# Designing a nanobody against a calponin-homology domain

The target is a calponin-homology (CH) domain-containing protein from Euteleostomi.

Target sequence: MLLDWCRAKTRGYEHVDIQNFSSSWSDGMAFCALVHHFFPEAFDYSQLSPQDRRRNFEVAFSAAETHAECPQLLDVEDMVRMKEPDWKCVYTYIQEFYRCLVQKGLVKTKKS

Starting nanobody, numbered sequentially along the chain: EVQLVESGGGLVQAGGSLRLSCVASGIIIGDTPLAWYRQPPGNERDWVATIMLDNAYYADSVKGRFTVSRDNAKNTLYLQMNSLEPEDTATYYCWDYFNEIWGQGTLVTVSS

Predicted complex (target, then binder):
């Protein structure tokens, strides 16, 4: 389950408690934590703040595009403007990130 | 049974145009996030375009030449491909992010 996967990969990250695909992602820290888990040298997580939402989205999406070749399917300005992101949009982005990681051999899929 | 079926592929000269179709059955595509991918011979499957809500997103290599759209009355996703280049030669797949379903693909060959 994609939500449980996100929770597992962000375990131990400060400011992150992923419970859904909407409000849990509103400050951008969940995106940063998830990307940092797979690419810890891409940026310094300890320098981030939940209050700096624009920077958090920019850092996460840029790193995901650079290191995982994940297309930026979420617009930073839209994310900043909205108090709570649309869960369908977040889910779609995270699904794409997951697929990109599988393609790069960083995550293994299980044939069900 | 939920299925996605691509069609419209074929042989076309460089500079030509094709329109691919992806017909869904067993689901209503509505506002569901959908994508086109392509797999060049001997290569990995590459992202081409995504339609999500009212927005369309494109890989840099196809931007300005390809247009993704959907027709809800026909339950069909389209990819209009203009100014085709030999590098566009691939099997094109449609993808449903929520149902996690691929189509079976349609082959596009661009000759010079």
């Amino acid at each position: 389950m994609l939500l449980d996967w996100c929770r597992a990969k962000t375990r131990g990250y400060e400011h992150v408690d992923i419970q859904n695909f909407s409000s849990s992602w509103s400050d951008g820290m969940a995106f940063c934590a998830l990307v940092h888990h797979f690419f810890p040298e891409a940026f310094d997580y300890s320098q981030l703040s939940p209050q700096d939402r624009r920077r958090n989205f920019e850092v996460a999406f840029s790193a995901a595009e650079t290191h995982a070749e994940c297309p930026q399917l979420l617009d930073v300005e839209d994310m900043v403007r909205m108090k709570e992101p649309d869960w369908k949009c977040v889910y779609t982005y995270i699904q794409e990130f997951y697929r990109c990681l599988v393609q790069k051999g960083l995550v293994k899929t299980k044939k069900s | 049974e939920v299925q996605l079926v691509e069609s419209g592929g074929g042989l076309v000269q460089a500079g030509g145009s094709l329109r691919l179709s992806c017909v869904a059955s067993g689901i209503i595509i509505g506002d569901t996030p959908l994508a086109w991918y392509r797999q060049p011979p001997g290569n990995e499957r590459d992202w081409v375009a995504t339609i999500m809500l009212d927005n369309a997103y494109y890989a840099d290599s196809v931007k300005g030449r390809f247009t993704v759209s959907r027709d809800n009355a026909k339950n069909t996703l389209y990819l209009q491909m203009n100014s085709l280049e030999p590098e566009d030669t691939a099997t094109y797949y449609c993808w449903d992010y929520f149902n996690e379903i691929w189509g079976q693909g349609t082959l596009v060959t661009v000759s010079s």

All structures and outcomes here come from computational predictions of the interface, not from measurements.

## 1. D31M + Y97R

What happens with methionine in the binder's CDR1 and arginine in its CDR3?

Result: The variant ranks far below the starting design, with no reliable binding arrangement predicted. D31 only grazes target K88, whereas Y97 rests against target T92 and Q95 and hydrogen-bonds to Q95 through its backbone. Losing the tyrosine is the likelier cause, though the pair cannot establish that.

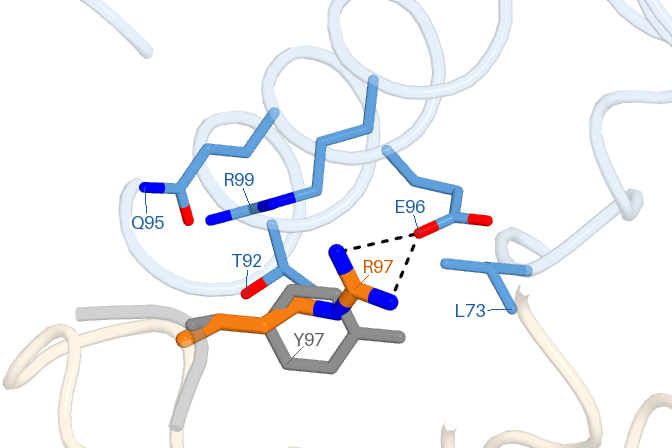
Y97R near target L73, T92, Q95, E96 and R99, with the old side chain gray, the new one orange and target residues blue. Each close-up shows one of several predicted models, with close polar atoms joined by dashes; the discussion ignores those that don't recur across predictions.

## 2. D31P + W95Y

How does the binder take a proline in CDR1 and a smaller aromatic ring in CDR3?

Result: The pair is predicted to be tolerated, ranking about level with the start, and is not kept. P31 makes no consistent target contact. W95 only brushes target Q95 and R99, while Y95 lies against R99 and hydrogen-bonds to it, without a net gain for the pair.

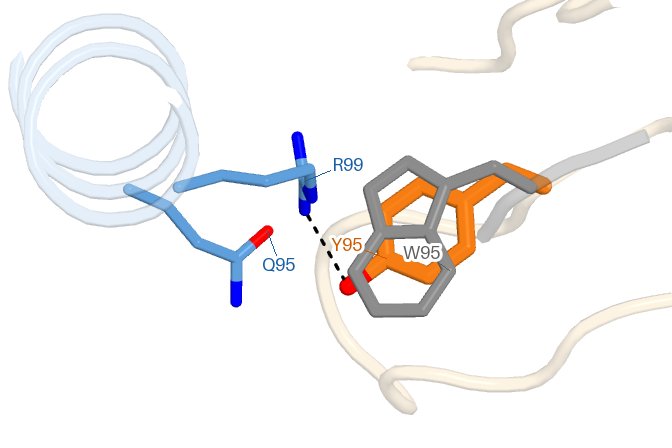
W95Y beside target Q95 and R99.

## 3. T50K + Y97F

What comes of adding lysine to CDR2 while removing a hydroxyl from CDR3?

Result: Predicted affinity is much lower, and the complex cannot be modelled with confidence. T50 sits just within reach of the hydrophobic target L73, a potentially awkward neighbor for lysine. F97 keeps the ring that lies on target T92 and Q95 but cannot hydrogen-bond through its side chain. Either mutation could be responsible.

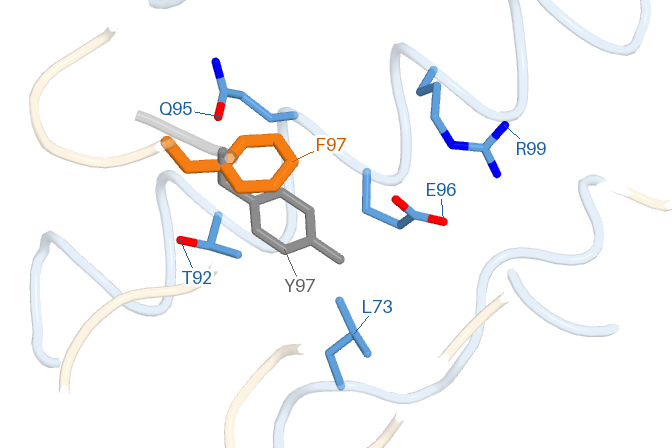
Y97F with target L73, T92, Q95, E96 and R99.

## 4. T50S

What does removing one methyl group from this CDR2 residue do?

Result: The variant ranks worse than the start. Threonine and serine both make only glancing contact with target L73, so the contacts do not explain the drop.

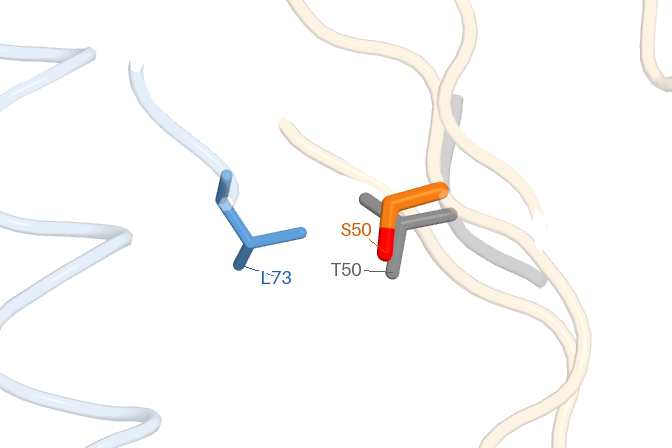
T50S next to target L73.

## 5. Y57K

How does lysine compare with tyrosine at this CDR2 position?

Result: Y57K is predicted to strengthen binding and becomes the best design so far. Y57 lies against L73 in a target loop and hydrogen-bonds to its backbone. K57 gives up that bond but keeps the packing and forms a salt bridge with target D75. Lysine probably suits this spot because its hydrocarbon stem can cover the leucine while its charged tip reaches the aspartate.

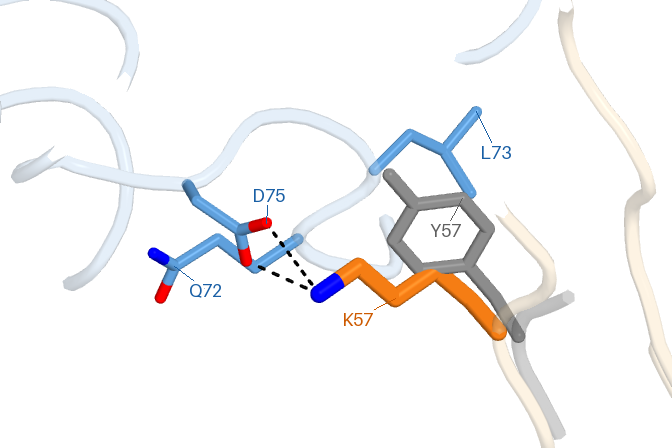
Y57K alongside target Q72, L73 and D75.

## 6. M52H

What if histidine replaces the methionine in CDR2?

Result: The variant ranks far below the best design so far and has no dependable predicted placement. M52 nestles among target L73, C89 and T92, spanning the loop and a neighboring helix. A rigid, polar ring probably fits this largely nonpolar patch less well than a flexible methionine.

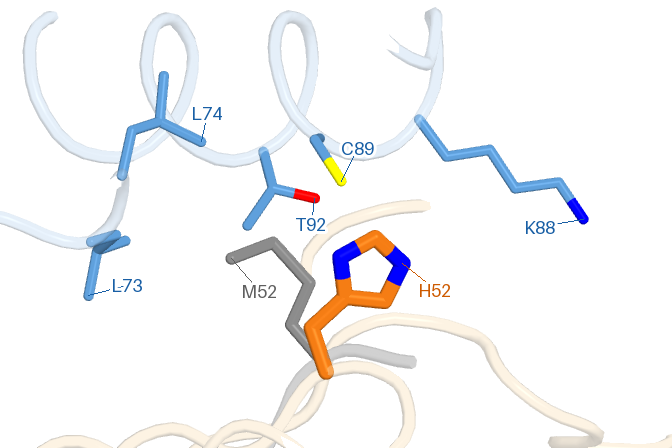
M52H among target L73, L74, K88, C89 and T92.

## 7. F98R

How does arginine fare in place of the CDR3 phenylalanine?

Result: It is predicted to weaken binding greatly. F98 presses against W87, K88 and Y91 on a target helix, whereas R98 only skims these residues and Q95. Binder Y97 also loses a hydrogen bond to target E96, and binder E100 stops packing against target Q95. A positive charge seems ill suited to an aromatic patch bordered by lysine.

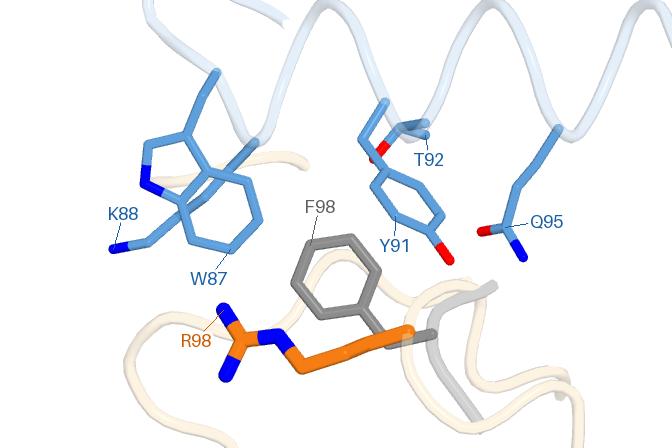
F98R with target W87, K88, Y91, T92 and Q95.

## 8. Y97E

What does an acidic side chain do at this CDR3 position?

Result: Y97E is predicted to be severely damaging, and no trustworthy complex emerges. In the best design so far, Y97 covers target T92, Q95 and E96, with a hydrogen bond to E96 as well as its backbone bond to Q95. Glutamate removes the broad ring and would likely be repelled by E96.

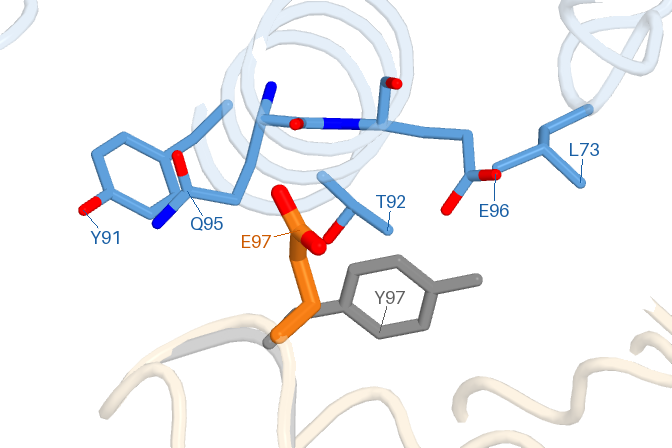
Y97E laid onto the earlier design's pose, near target L73, Y91, T92, Q95 and E96.

## 9. F98Y

What follows from adding a hydroxyl to the binder's F98?

Result: Predicted affinity is lower. Y98 still rests on target W87 but loses the packing that phenylalanine has with K88 and Y91, and neighboring binder Y97 no longer packs against target E96. The longer, more polar side chain may be unable to settle into the same space.

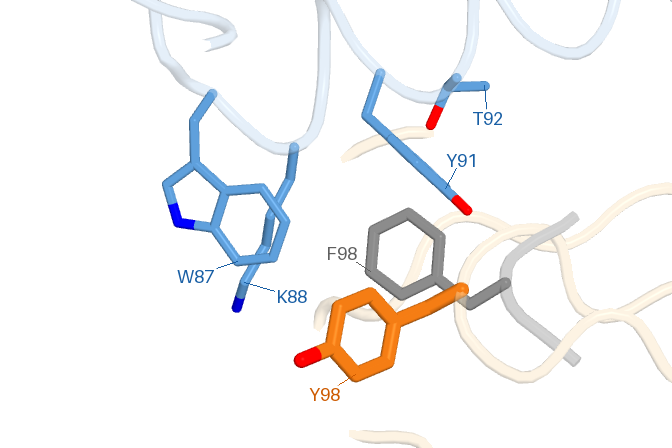
F98Y beside target W87, K88, Y91 and T92.

## 10. Y97H

How does histidine compare with the tyrosine in CDR3?

Result: The variant ranks lower than the best design so far. H97 keeps the packing on target T92 and the backbone bond to Q95, and adds a hydrogen bond to Q95. However, it no longer packs against Q95 or E96 or bonds to E96. The smaller ring appears to do only part of tyrosine's job.

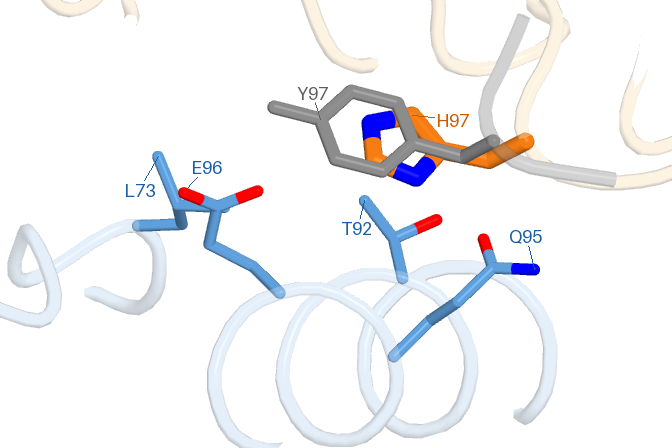
Y97H near target L73, T92, Q95 and E96.

## 11. Y97K

What happens with lysine at binder position 97?

Result: The design ranks far worse, and the prediction cannot place it reliably on the target. Lysine could in principle pair with target E96, but its narrow chain probably cannot replace a flat ring lying across T92, Q95 and E96.

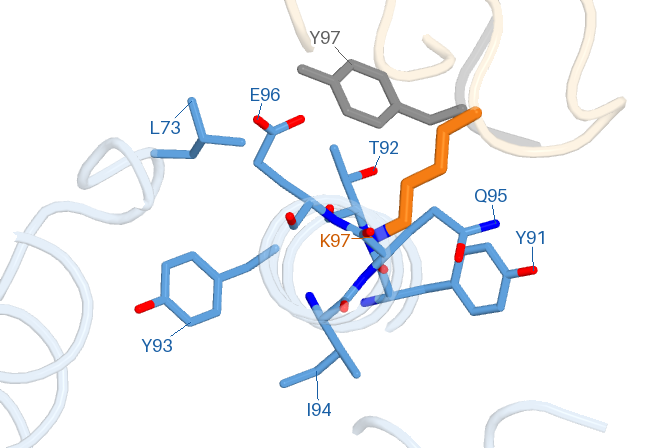
Y97K laid onto the earlier design's pose, with target L73, Y91, T92, Y93, I94, Q95 and E96.

## 12. Y97L

And with leucine at the same position?

Result: Y97L is predicted to weaken binding sharply, leaving the arrangement of the complex uncertain. Leucine is hydrophobic but has neither a flat face nor a group that can hydrogen-bond to target E96. Together with the other replacements, this suggests that the site favors a ring with a polar tip.

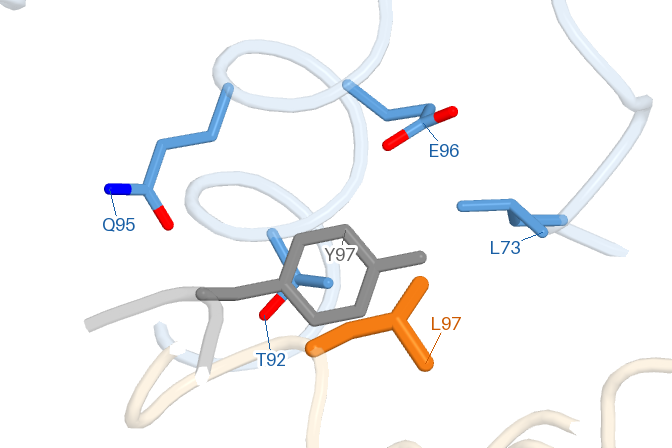
Y97L beside target L73, T92, Q95 and E96.

## 13. M52R

What is the effect of arginine at this CDR2 position?

Result: Predicted affinity is far lower, again without a credible binding arrangement. Arginine is flexible like methionine, but would bring a bulky charged group into the patch formed by target L73, C89 and T92. As with histidine, polarity and shape are the likely problems.

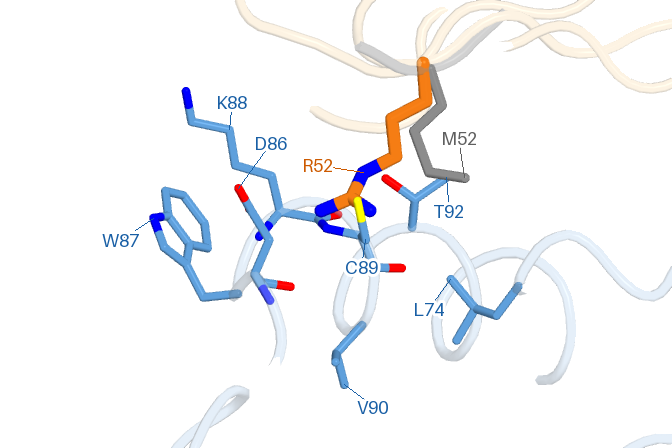
M52R laid onto the earlier design's pose, among target L74, D86, W87, K88, C89, V90 and T92.

## 14. L53Y + N55K

How do tyrosine and lysine fare together in CDR2?

Result: The pair ranks higher and joins Y57K in the best design so far. L53 packs only against target C89; Y53 keeps that contact and also lies against target D86, hydrogen-bonding to it. N55 hydrogen-bonds to target D75, whereas K55 forms salt bridges with both D75 and D78. Both mutations plausibly complement this acidic region, but their contributions cannot be separated.

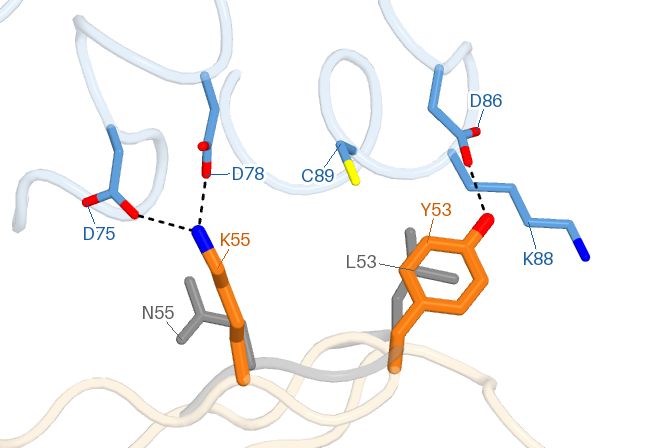
L53Y + N55K with target D75, D78, D86, K88 and C89.

## 15. F98M

What if methionine replaces the phenylalanine in CDR3?

Result: F98M is predicted to be advantageous and is carried forward. M98 packs against the same target residues, W87, K88 and Y91. Nearby, binder P33 gains packing on target K88 and binder Y97 on target Q95, while binder E100 trades a hydrogen bond to target Q95 for one to Y91. A flexible, nonpolar chain may fill the site while letting its neighbors settle, without the polar tip of arginine or tyrosine.

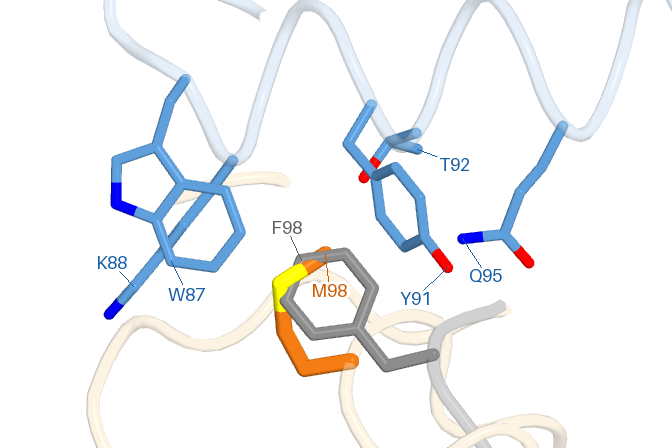
F98M near target W87, K88, Y91, T92 and Q95.

## 16. T50Y + Y97H

What comes of tyrosine in CDR2 combined with histidine in CDR3?

Result: The variant ranks far below the best design so far. T50 now packs against target L73, and Y50 extends this to T92, but binder M52 loses its hold on both. H97 rests on target T92 and Q95 but loses tyrosine's hydrogen bonds and its packing on E96. Binder Y37 also loses its bond to target R99, although binder E100 gains packing and a bond with target Q95. Y97H already ranks lower alone, and Y50 may add to the cost by crowding M52.

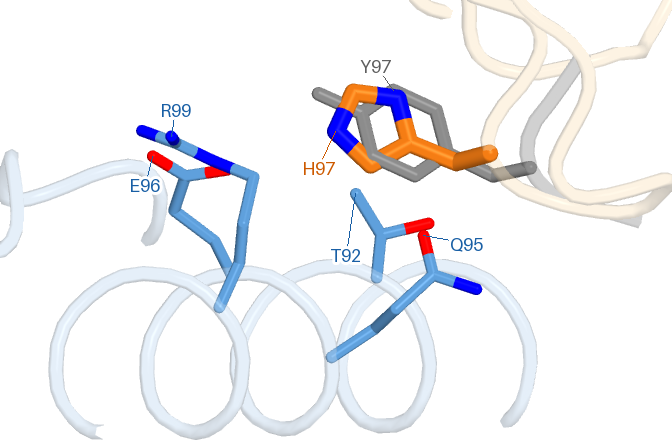
Y97H with target T92, Q95, E96 and R99.

## 17. W95L

How does the binder respond to leucine in place of its CDR3 tryptophan?

Result: The ranking is essentially unchanged, and the mutation is not kept. W95 only grazes target Q95 and R99, and L95 grazes just R99. Binder P33 loses its packing on target K88 at no evident net cost. Position 95 seems to contribute little directly, consistent with the earlier variant carrying tyrosine there.

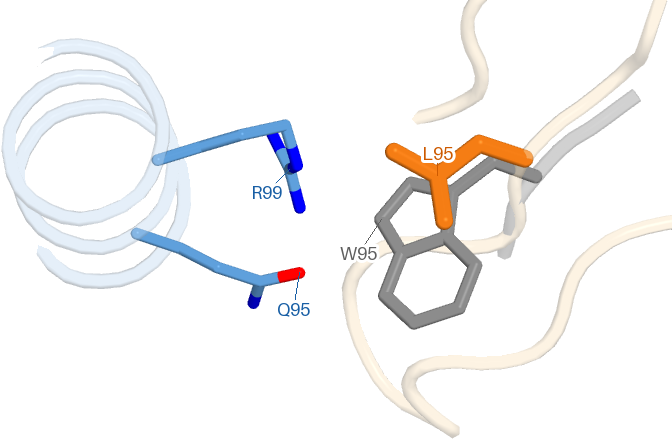
W95L next to target Q95 and R99.

## 18. P33W

What does tryptophan do in place of the CDR1 proline?

Result: P33W is predicted to be strongly damaging. P33 sits against target K88 and T92, and W33 touches C89 as well. Yet binder Y53 loses its packing on target D86, and binder Y97 its packing on target E96. The large ring may push these neighbors out of place, and removing proline may also change the loop's shape.

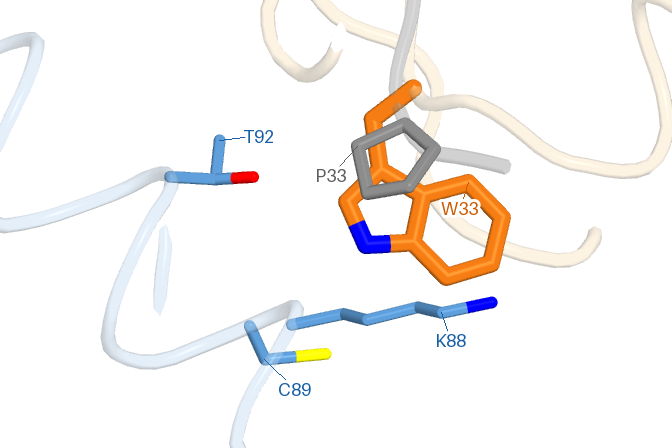
P33W against target K88, C89 and T92.

## What the predictions favor

The best design overall comes from variant 15 and carries L53Y + N55K + Y57K + F98M. It ranks far higher than the start, and its interface is predicted with confidence.

Final sequence: EVQLVESGGGLVQAGGSLRLSCVASGIIIGDTPLAWYRQPPGNERDWVATIMYDKAKYADSVKGRFTVSRDNAKNTLYLQMNSLEPEDTATYYCWDYMNEIWGQGTLVTVSS

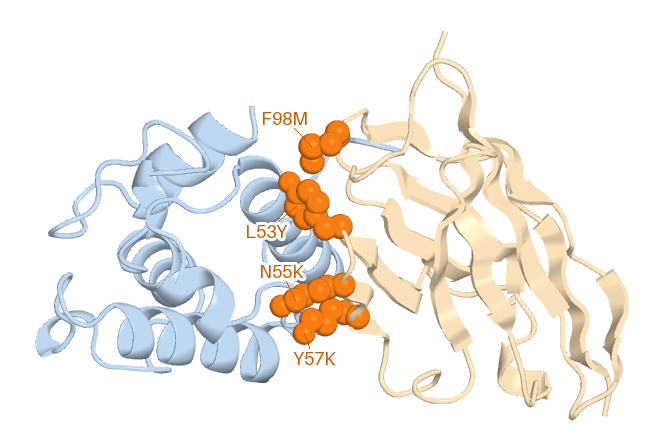
The whole final complex, with the target pale blue, the binder pale orange and side chains that differ from the start as orange spheres.

Along the target helix, the predictions favor tyrosine at binder position 97, lying across target T92, Q95 and E96 and hydrogen-bonding to E96. Position 98 prefers an uncharged, nonpolar side chain against target W87, K88 and Y91, with methionine ahead of phenylalanine. Methionine also suits position 52, among target L73, C89 and T92, and compact proline and threonine are the best residues tried at 33 and 50.

At the target's acidic edge, the favored binder residues are K57, which covers L73 and pairs with D75, and the combination of Y53 against D86 with K55 reaching D75 and D78. The binder's framework also makes contacts, untested by mutation: Y37 with target E96 and R99, W47 with target P71 and L73, and the R45 backbone with target Q103. Binder positions 31 and 95 appear more permissive.

The predictions argue against replacing binder Y97, putting polar or charged groups at 52 or 98, and adding bulk at 33 or, less certainly, 50. They favor positive charge where it meets the target's aspartates without displacing the central packing.